# Side-chain preferences of a minibinder against a bacterial diamine N-acetyltransferase

Target, a bacterial diamine N-acetyltransferase: MNVIFESENIVYVRPSFDLVLDYLEMVNDIDNVARFIGERSEPLTEQQEIDYIKDKMDNNATMFSMLEKGTNKFIGNIEFFNRVFEEAEWGIVITTSMQNKGYGTEALKRSVEYGFNELGLNRIYLGVYVNNPRAIHVYENCGFKEYERDDVDVFMEITKGE

Starting minibinder, 82 residues: EIEATRTLYIRVYDSDGEPHTVRVERHLDPYGYVPETTAYDEDDNPLTVDRDGNTVTITVELPGEVVEVELDVYRDDVFPYI

Predicted starting complex, target first:
Amino acid sequence: MNVIFESENIVYVRPSFDLVLDYLEMVNDIDNVARFIGERSEPLTEQQEIDYIKDKMDNNATMFSMLEKGTNKFIGNIEFFNRVFEEAEWGIVITTSMQNKGYGTEALKRSVEYGFNELGLNRIYLGVYVNNPRAIHVYENCGFKEYERDDVDVFMEITKGE
Amino acid sequence: EIEATRTLYIRVYDSDGEPHTVRVERHLDPYGYVPETTAYDEDDNPLTVDRDGNTVTITVELPGEVVEVELDVYRDDVFPYI
Repeated sequence: MNVIFESENIVYVRPSFDLVLDYLEMVNDIDNVARFIGERSEPLTEQQEIDYIKDKMDNNATMFSMLEKGTNKFIGNIEFFNRVFEEAEWGIVITTSMQNKGYGTEALKRSVEYGFNELGLNRIYLGVYVNNPRAIHVYENCGFKEYERDDVDVFMEITKGE
Repeated sequence: EIEATRTLYIRVYDSDGEPHTVRVERHLDPYGYVPETTAYDEDDNPLTVDRDGNTVTITVELPGEVVEVELDVYRDDVFPYI
């Protein structure tokens, strides 16, 4: 696997068809994953996930799979979306068995550093469900500030040099 | 509850470097087809959105200039990670 960058406990690799079953298991956990990252109520098929990953690879998406150092267990994915005007949206999903281990915070901090220093971004922003106060707290503790909200989402950002 | 619509706010900069906010909405079809994308300026006027494969192009008409922005299209069965 091609390690692109690292943090203390995580290696970040490009998306791979070798991880498709891990991706599928992660995104099809409706109760613990899917309802916090999307609007799906139906499981994805293996072919749908293959096609999705192929599309991300074909478009050179700024997407990375996270593996635990020492065990190579799949943790989850991060992605920078909509890179326009040296700004980007950021997202993370962590598979159920790897949640609540500090990986989300570690990945967020490393992603901010990577985005500013390697991708040349000046601003990183995201949306988080209003009913996810734990994630909101994590973002706030990492320097993100709310800039907008509606009944569904809190929209948060961090700017380089802040 | 899982929402069928997700919003994104992007900043579009004019030639003077002034930011203008664009509200982008993704509307998932209840039948699971490709999501419809709509976009609005700061006055809630609808903007032209053209889809070409896996991208959408939003045409933003600003005073004295036009800016085009390309965004990723998410699959109708996948939403951006939080």

In the starting complex, the binder's first strand lies against target strands carrying Glu87, Glu89, Tyr125 and Phe155. Its sixth strand meets the target loop at Asn82 and Val84, and its C-terminal loop reaches the helix bearing Glu49 and Tyr52. All structures and binding outcomes here are computed, not measured.

## 1. D72T+P80I

Binder Asp72 makes a backbone hydrogen bond to target Asn82, while loop residue Pro80 only grazes target Ile37. In predicted binding, D72T+P80I leaves the binder on par with the running best, here the starting design, and is not kept. Thr72 retains the bond, and Ile80 lies against target Gly91, Ile92 and Val93, pairing backbones with Ile92. The pose also shifts, so neither mutation can be judged separately.

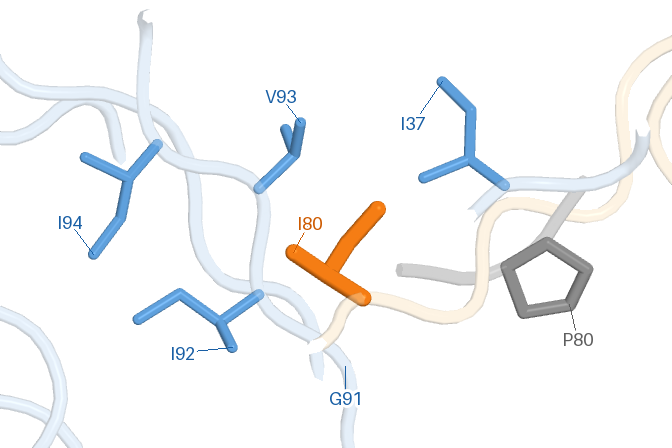
P80I near target Ile37 and Gly91 to Ile94, with the old binder overlaid on the new pose (old side chain gray, new orange, target blue). These views use one predicted model apiece and draw its polar contacts as dashes; a bond that most other predictions lack is treated as absent in the text.

## 2. Y9R

Tyr9, on the binder's first strand, rests against target Glu148 and Phe155. With Y9R, the modelled complex seems more tightly bound, and this variant becomes the running best. Arg9 keeps both contacts and adds a backbone hydrogen bond to target Tyr147; a long, positive side chain plausibly suits this acidic and aromatic patch. Elsewhere, binder Arg26 gains a salt bridge to target Glu89 and binder Pro30 pairs backbones with target Ser41 and Glu42, although binder Arg6 and Asp72 lose hydrogen bonds.

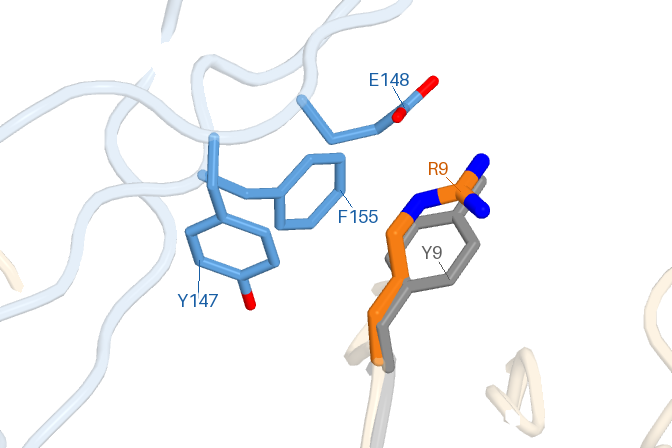
Y9R beside target Tyr147, Glu148 and Phe155.

## 3. E1I

The binder's N-terminal Glu1 has no lasting contact with the target. In mutant E1I, predicted binding is greatly diminished, so glutamate stays. Ile1 merely brushes target Ser41. Binder Arg9 gains a salt bridge to target Glu148, but binder Pro30 and Tyr31 lose their hold on target Glu42 and Leu44, suggesting that the harm is indirect.

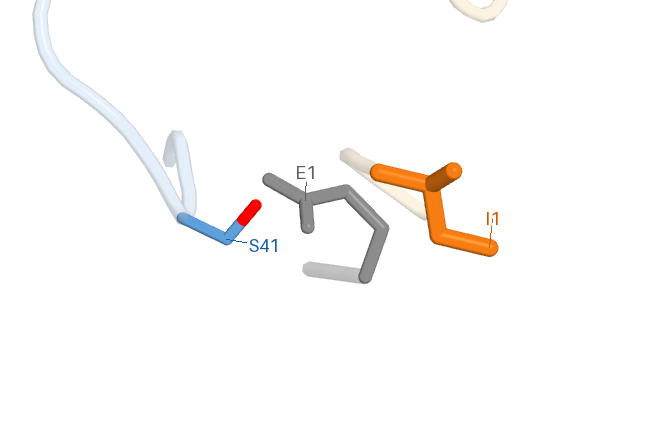
E1I near target Ser41, with the old binder overlaid on the new pose.

## 4. G32T

Consider G32T, at a binder loop glycine that lightly touches target Arg40. It is predicted to hurt binding severely and is discarded. Thr32 finds no stable partner, and binder Pro30 loses its backbone bonds to target Ser41 and Glu42, which gains elsewhere do not offset. The loop may need glycine's small size or backbone freedom.

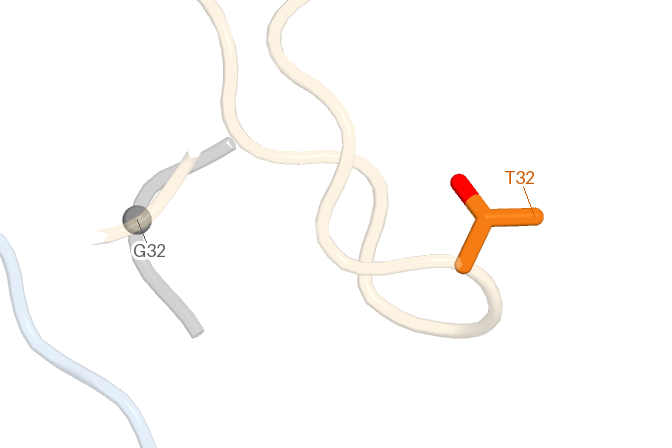
G32T, with the old binder overlaid on the new pose and no target residue near enough to draw.

## 5. V78H

In the running best, binder loop residue Val78 sits against target Phe81, Gly91, Ile92 and Val93. V78H is expected to bind about as well, and valine is retained. His78 hydrogen-bonds to target Glu79 and contacts Phe81 and Gly91, perhaps trading nonpolar packing for a polar bond of similar worth.

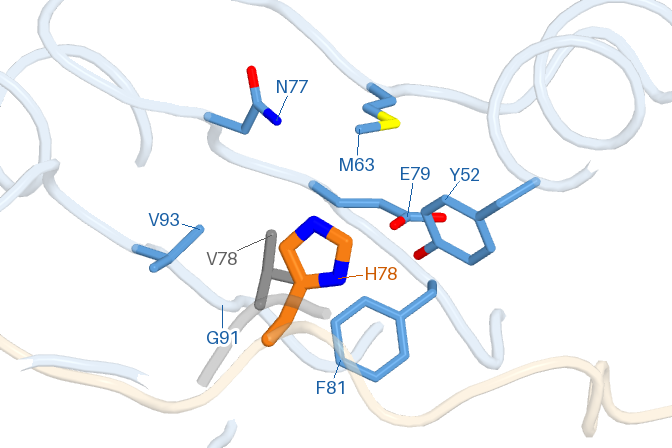
V78H among target Glu79, Phe81, Gly91 and Val93.

## 6. G32W+I82Y

Binder Gly32 skims target Arg40, and the binder's terminal Ile82 nestles against target helix residues Gly104, Val138 and Tyr139. With G32W+I82Y, the computed complex seems far more loosely bound, and the pair is dropped. No reliable pose emerges, so contacts cannot explain the result. Both mutations add bulk, but this step cannot apportion the blame.

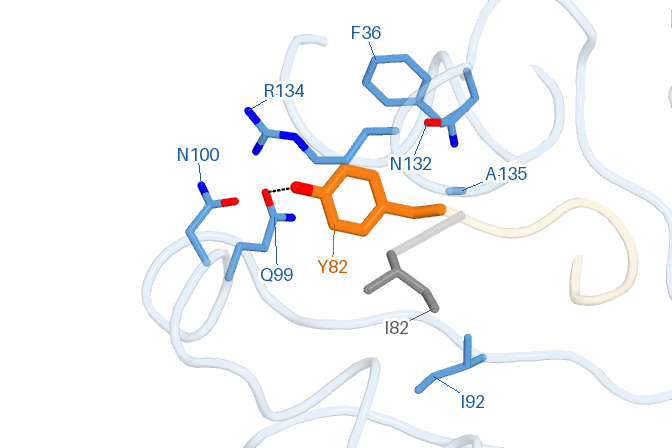
I82Y with target Phe36, Ile92, Asn132, Arg134 and Ala135.

## 7. E3V+Y81D

Glu3, on the binder's first strand, has no regular target partner, whereas binder loop residue Tyr81 leans on target Phe36. In mutant E3V+Y81D, predicted binding is enhanced, and both mutations are carried forward. Val3 grazes target Gly38 and Glu39, and Asp81 hydrogen-bonds to target Asn132. Binder Arg6 and Asp76 also gain bonds to target Tyr129 and Arg40. The new polar contacts may help, as may removing a negative charge near Glu39, but neither mutation is isolated.

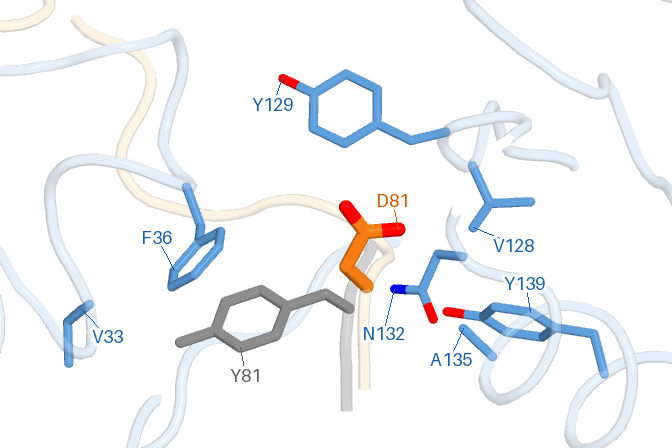
Y81D near target Phe36, Tyr129 and Asn132.

## 8. V78I

V78I enlarges the binder valine lying on target Phe81 and Gly91 to Val93. It makes little difference to predicted binding and is not adopted. The isoleucine covers target Asn77, Ile78, Glu79, Gly91 and Ile92, while binder Tyr31 and Asp76 lose backbone bonds to target Arg40, possibly cancelling any benefit.

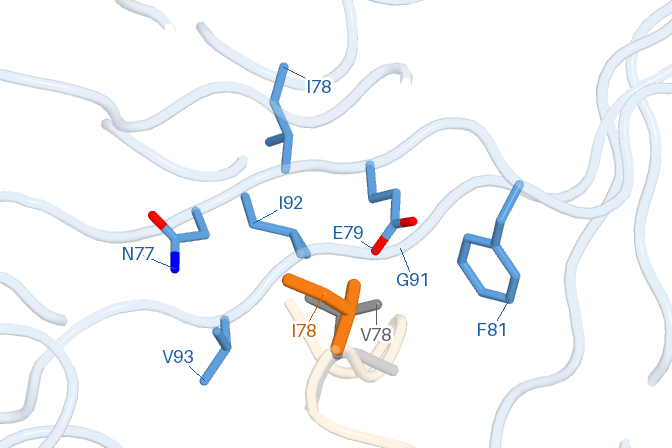
V78I against target Asn77 to Glu79, Phe81 and Gly91 to Val93.

## 9. G32W

G32W now alone replaces the binder glycine at the fringe of target Arg40. In predicted binding, it makes the binder far inferior to the running best and is rejected. The pose is too uncertain to interpret. Tryptophan could thus account for the loss in step 6, and the similar cost of threonine suggests that this loop needs glycine.

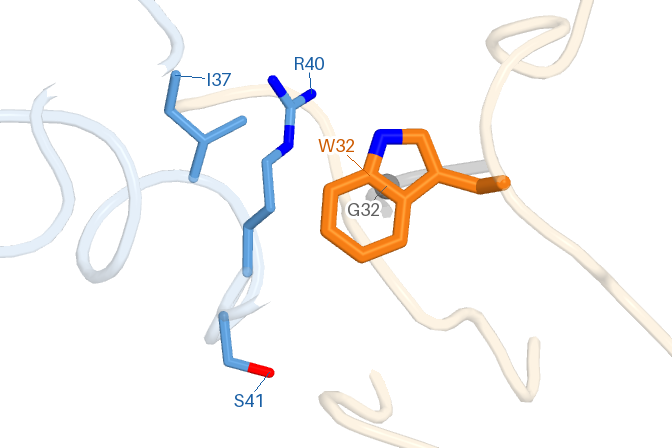
G32W overlaid on the earlier design's pose, near target Ile37, Arg40 and Ser41.

## 10. F79G

Phe79, in the binder's C-terminal loop, contacts target Phe36 and pairs backbones with target Ile92. With F79G, the modelled complex seems more tightly bound, giving a new running best. Gly79 keeps the backbone bond, while binder Asp81 gains a salt bridge to target Arg134 and binder Ile82 reaches target Ala135. Binder Arg9 and Asp76 lose backbone bonds. Removing the ring may let the tail settle against the target helix, which could outweigh the lost aromatic contact.

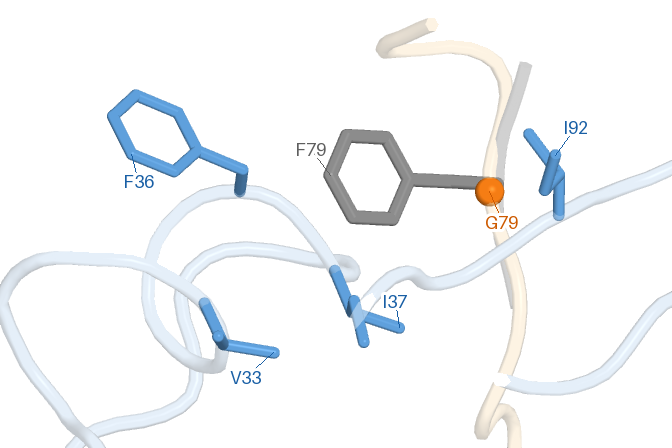
F79G beside target Val33, Phe36, Ile37 and Ile92.

## 11. D50T

Asp50, on the binder's fourth strand, makes no persistent target contact. In mutant D50T, predicted binding is preserved, and the running best stands. Thr50 is equally unengaged, which probably explains the indifference.

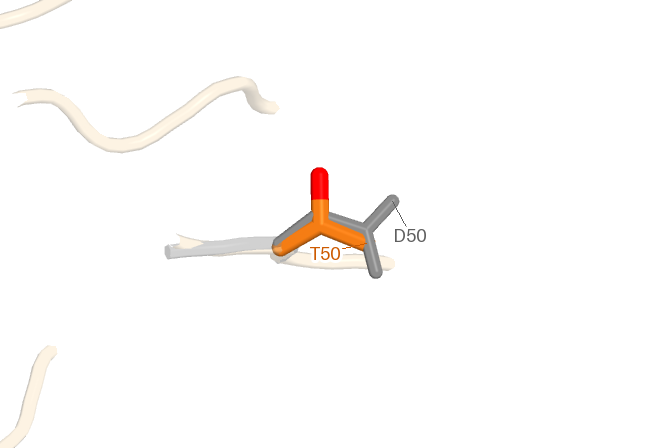
D50T, with no target residue close enough to show.

## 12. P80W

P80W concerns the binder proline that now lies on target Gly127 and Val128, with a backbone hydrogen bond to target Tyr139. It is predicted to hurt binding and is set aside. Trp80 keeps those contacts, adds target Phe81, Glu89 and Leu126, and bonds to the backbone of target Trp90. However, binder Val78 and Ile82 lose contact with target Glu79 and Ile92, so the large ring may gain its contacts by displacing its neighbours.

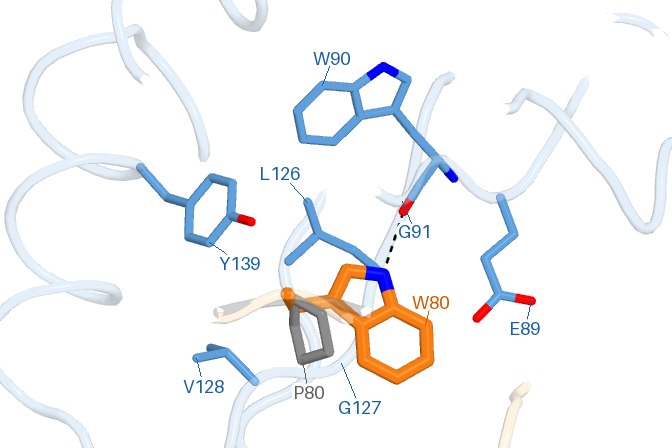
P80W among target Glu89, Trp90, Gly127, Val128 and Tyr139.

## 13. L8S

Leu8, on the binder's first strand, presses against target Asn82, Glu89 and Tyr125. In predicted binding, L8S makes the binder superior to the running best and is carried forward. Ser8 hydrogen-bonds to Asn82 and Glu89, whose polar groups probably prefer a hydroxyl to a hydrocarbon cover. Binder Ile10 also gains contact with target Asn82 and Val84, although binder Arg6 releases target Tyr129 and Asp153.

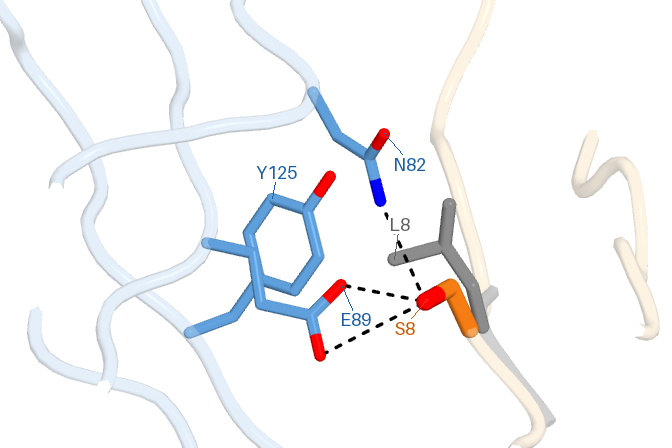
L8S beside target Asn82, Glu89 and Tyr125.

## 14. I10V+I82V

Binder Ile10 touches target Asn82 and Val84, and binder Ile82 occupies a largely hydrophobic target pocket including Trp90, Ile92, Leu108 and Val138. With I10V+I82V, the computed complex seems about as tightly bound, and both isoleucines stay. Val10 keeps the same partners, while Val82 no longer reaches Trp90 or Leu108. New contacts from binder Arg26 and Val67 to target Asn82 and Phe85 may compensate.

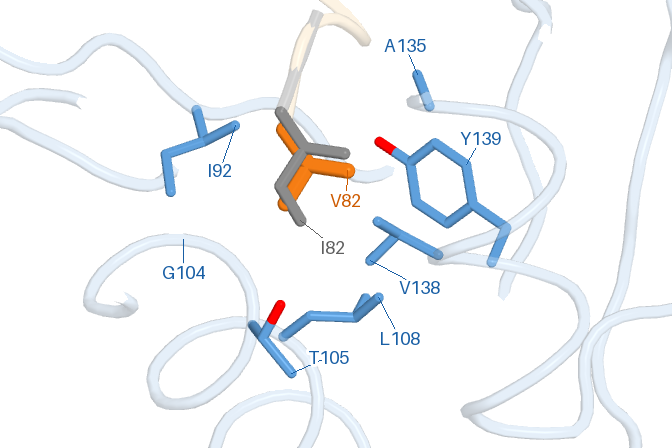
I82V among target Ile92, Gly104, Leu108, Ala135, Val138 and Tyr139.

## 15. Y74F

Binder loop residue Tyr74 lies along the target helix at Tyr52 and Asp55. In mutant Y74F, predicted binding is preserved, leaving the running best unchanged. Phe74 touches the same residues, so the hydroxyl appears dispensable.

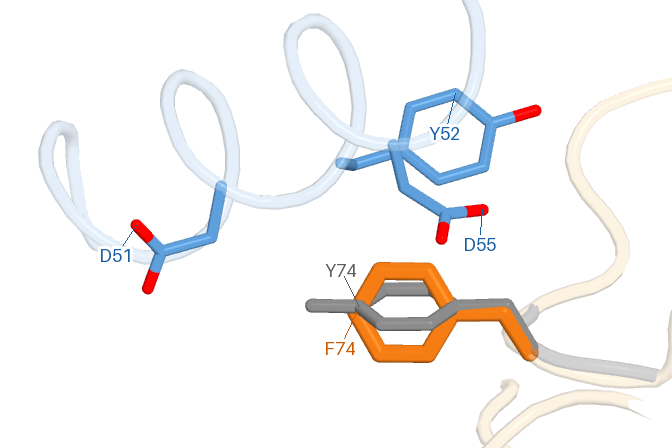
Y74F beside target Asp51, Tyr52 and Asp55.

## 16. V69M+Y74N

Consider V69M+Y74N, which alters the binder's sixth-strand contact with target Val84 and its loop contact with target Tyr52 and Asp55. It scarcely changes predicted binding and is not kept. Met69 still meets Val84, and Asn74 touches Tyr52 and hydrogen-bonds to Asp55. Among other shifts, binder Asn54 loses its own bond to Asp55, so one polar contact may simply replace another.

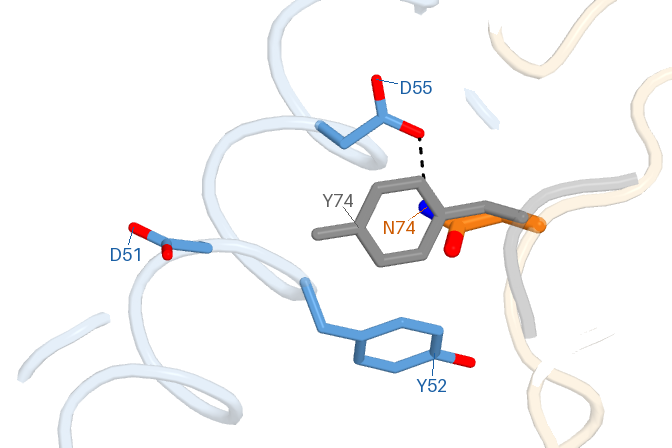
Y74N near target Asp51, Tyr52 and Asp55.

## 17. Y74I

Y74I puts a branched aliphatic chain in place of the binder ring on target Tyr52 and Asp55. Its expected binding is on par with the running best, which keeps tyrosine. Ile74 holds both contacts, and binder Arg6 regains contact with target Tyr129. An aromatic ring seems unnecessary here.

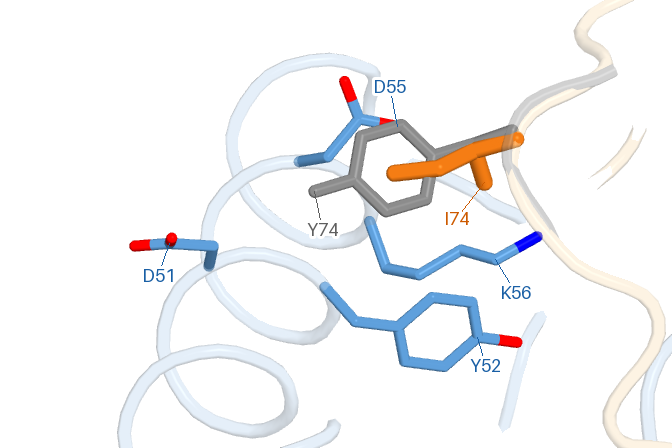
Y74I with target Asp51, Tyr52, Asp55 and Lys56.

## 18. R75W

Binder loop residue Arg75 forms a salt bridge with target Glu49 and rests on target Leu44 and Tyr52, although it lies near the like charge of target Arg40. With R75W, the modelled complex seems more loosely bound, and arginine stays. Trp75 contacts only target Gly38, and binder Tyr33 and Asp77 lose their links to target Leu44 and Arg40. A rigid, neutral ring probably cannot replace arginine's reach and charge.

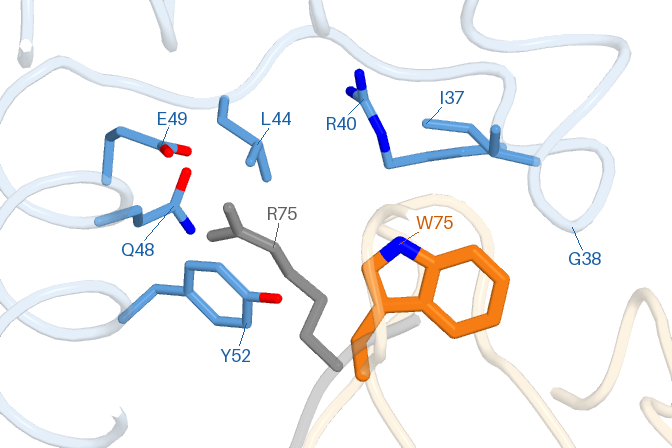
R75W among target Gly38, Arg40, Leu44, Glu49 and Tyr52.

## The resulting design and the target's preferences

The best design overall is that of step 13, which carries E3V+L8S+Y9R+F79G+Y81D and is predicted to bind far better than the start.

Its sequence: EIVATRTSRIRVYDSDGEPHTVRVERHLDPYGYVPETTAYDEDDNPLTVDRDGNTVTITVELPGEVVEVELDVYRDDVGPDI

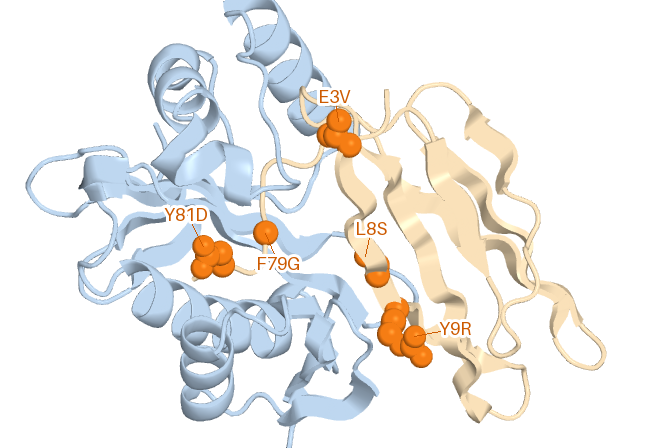
The final complex, with the target pale blue, the binder pale orange and side chains that differ from the start as orange spheres.

Along the binder's first strand, the predictions favor a small hydrogen-bonding residue at position 8, facing target Asn82 and Glu89, and arginine at 9, against target Glu148 and Phe155. Nonpolar binder residues 10, 12 and 69 cover target Val84 and Phe85, while binder Arg11 and Tyr13, never varied, pair with target Glu157 and Glu87.

In the binder's C-terminal loop, they favor arginine at 75 for target Glu49, glycine at 79 against the backbone of target Ile92, and proline over tryptophan at 80. A branched hydrophobic residue at 82 suits the pocket around target Ile92, Val138 and Tyr139. Aspartate at 81, bonded to target Asn132, is supported only jointly with valine at 3. Binder positions 50, 69, 74 and 78 tolerate the alternatives tried without benefiting from them.

The predictions disfavor tryptophan at binder position 75, isoleucine in place of binder Glu1, and either substitute for binder Gly32. The last two positions hardly meet the target, yet they appear to keep the binder's Pro30 and Tyr31 seated on the target loop from Arg40 to Leu44.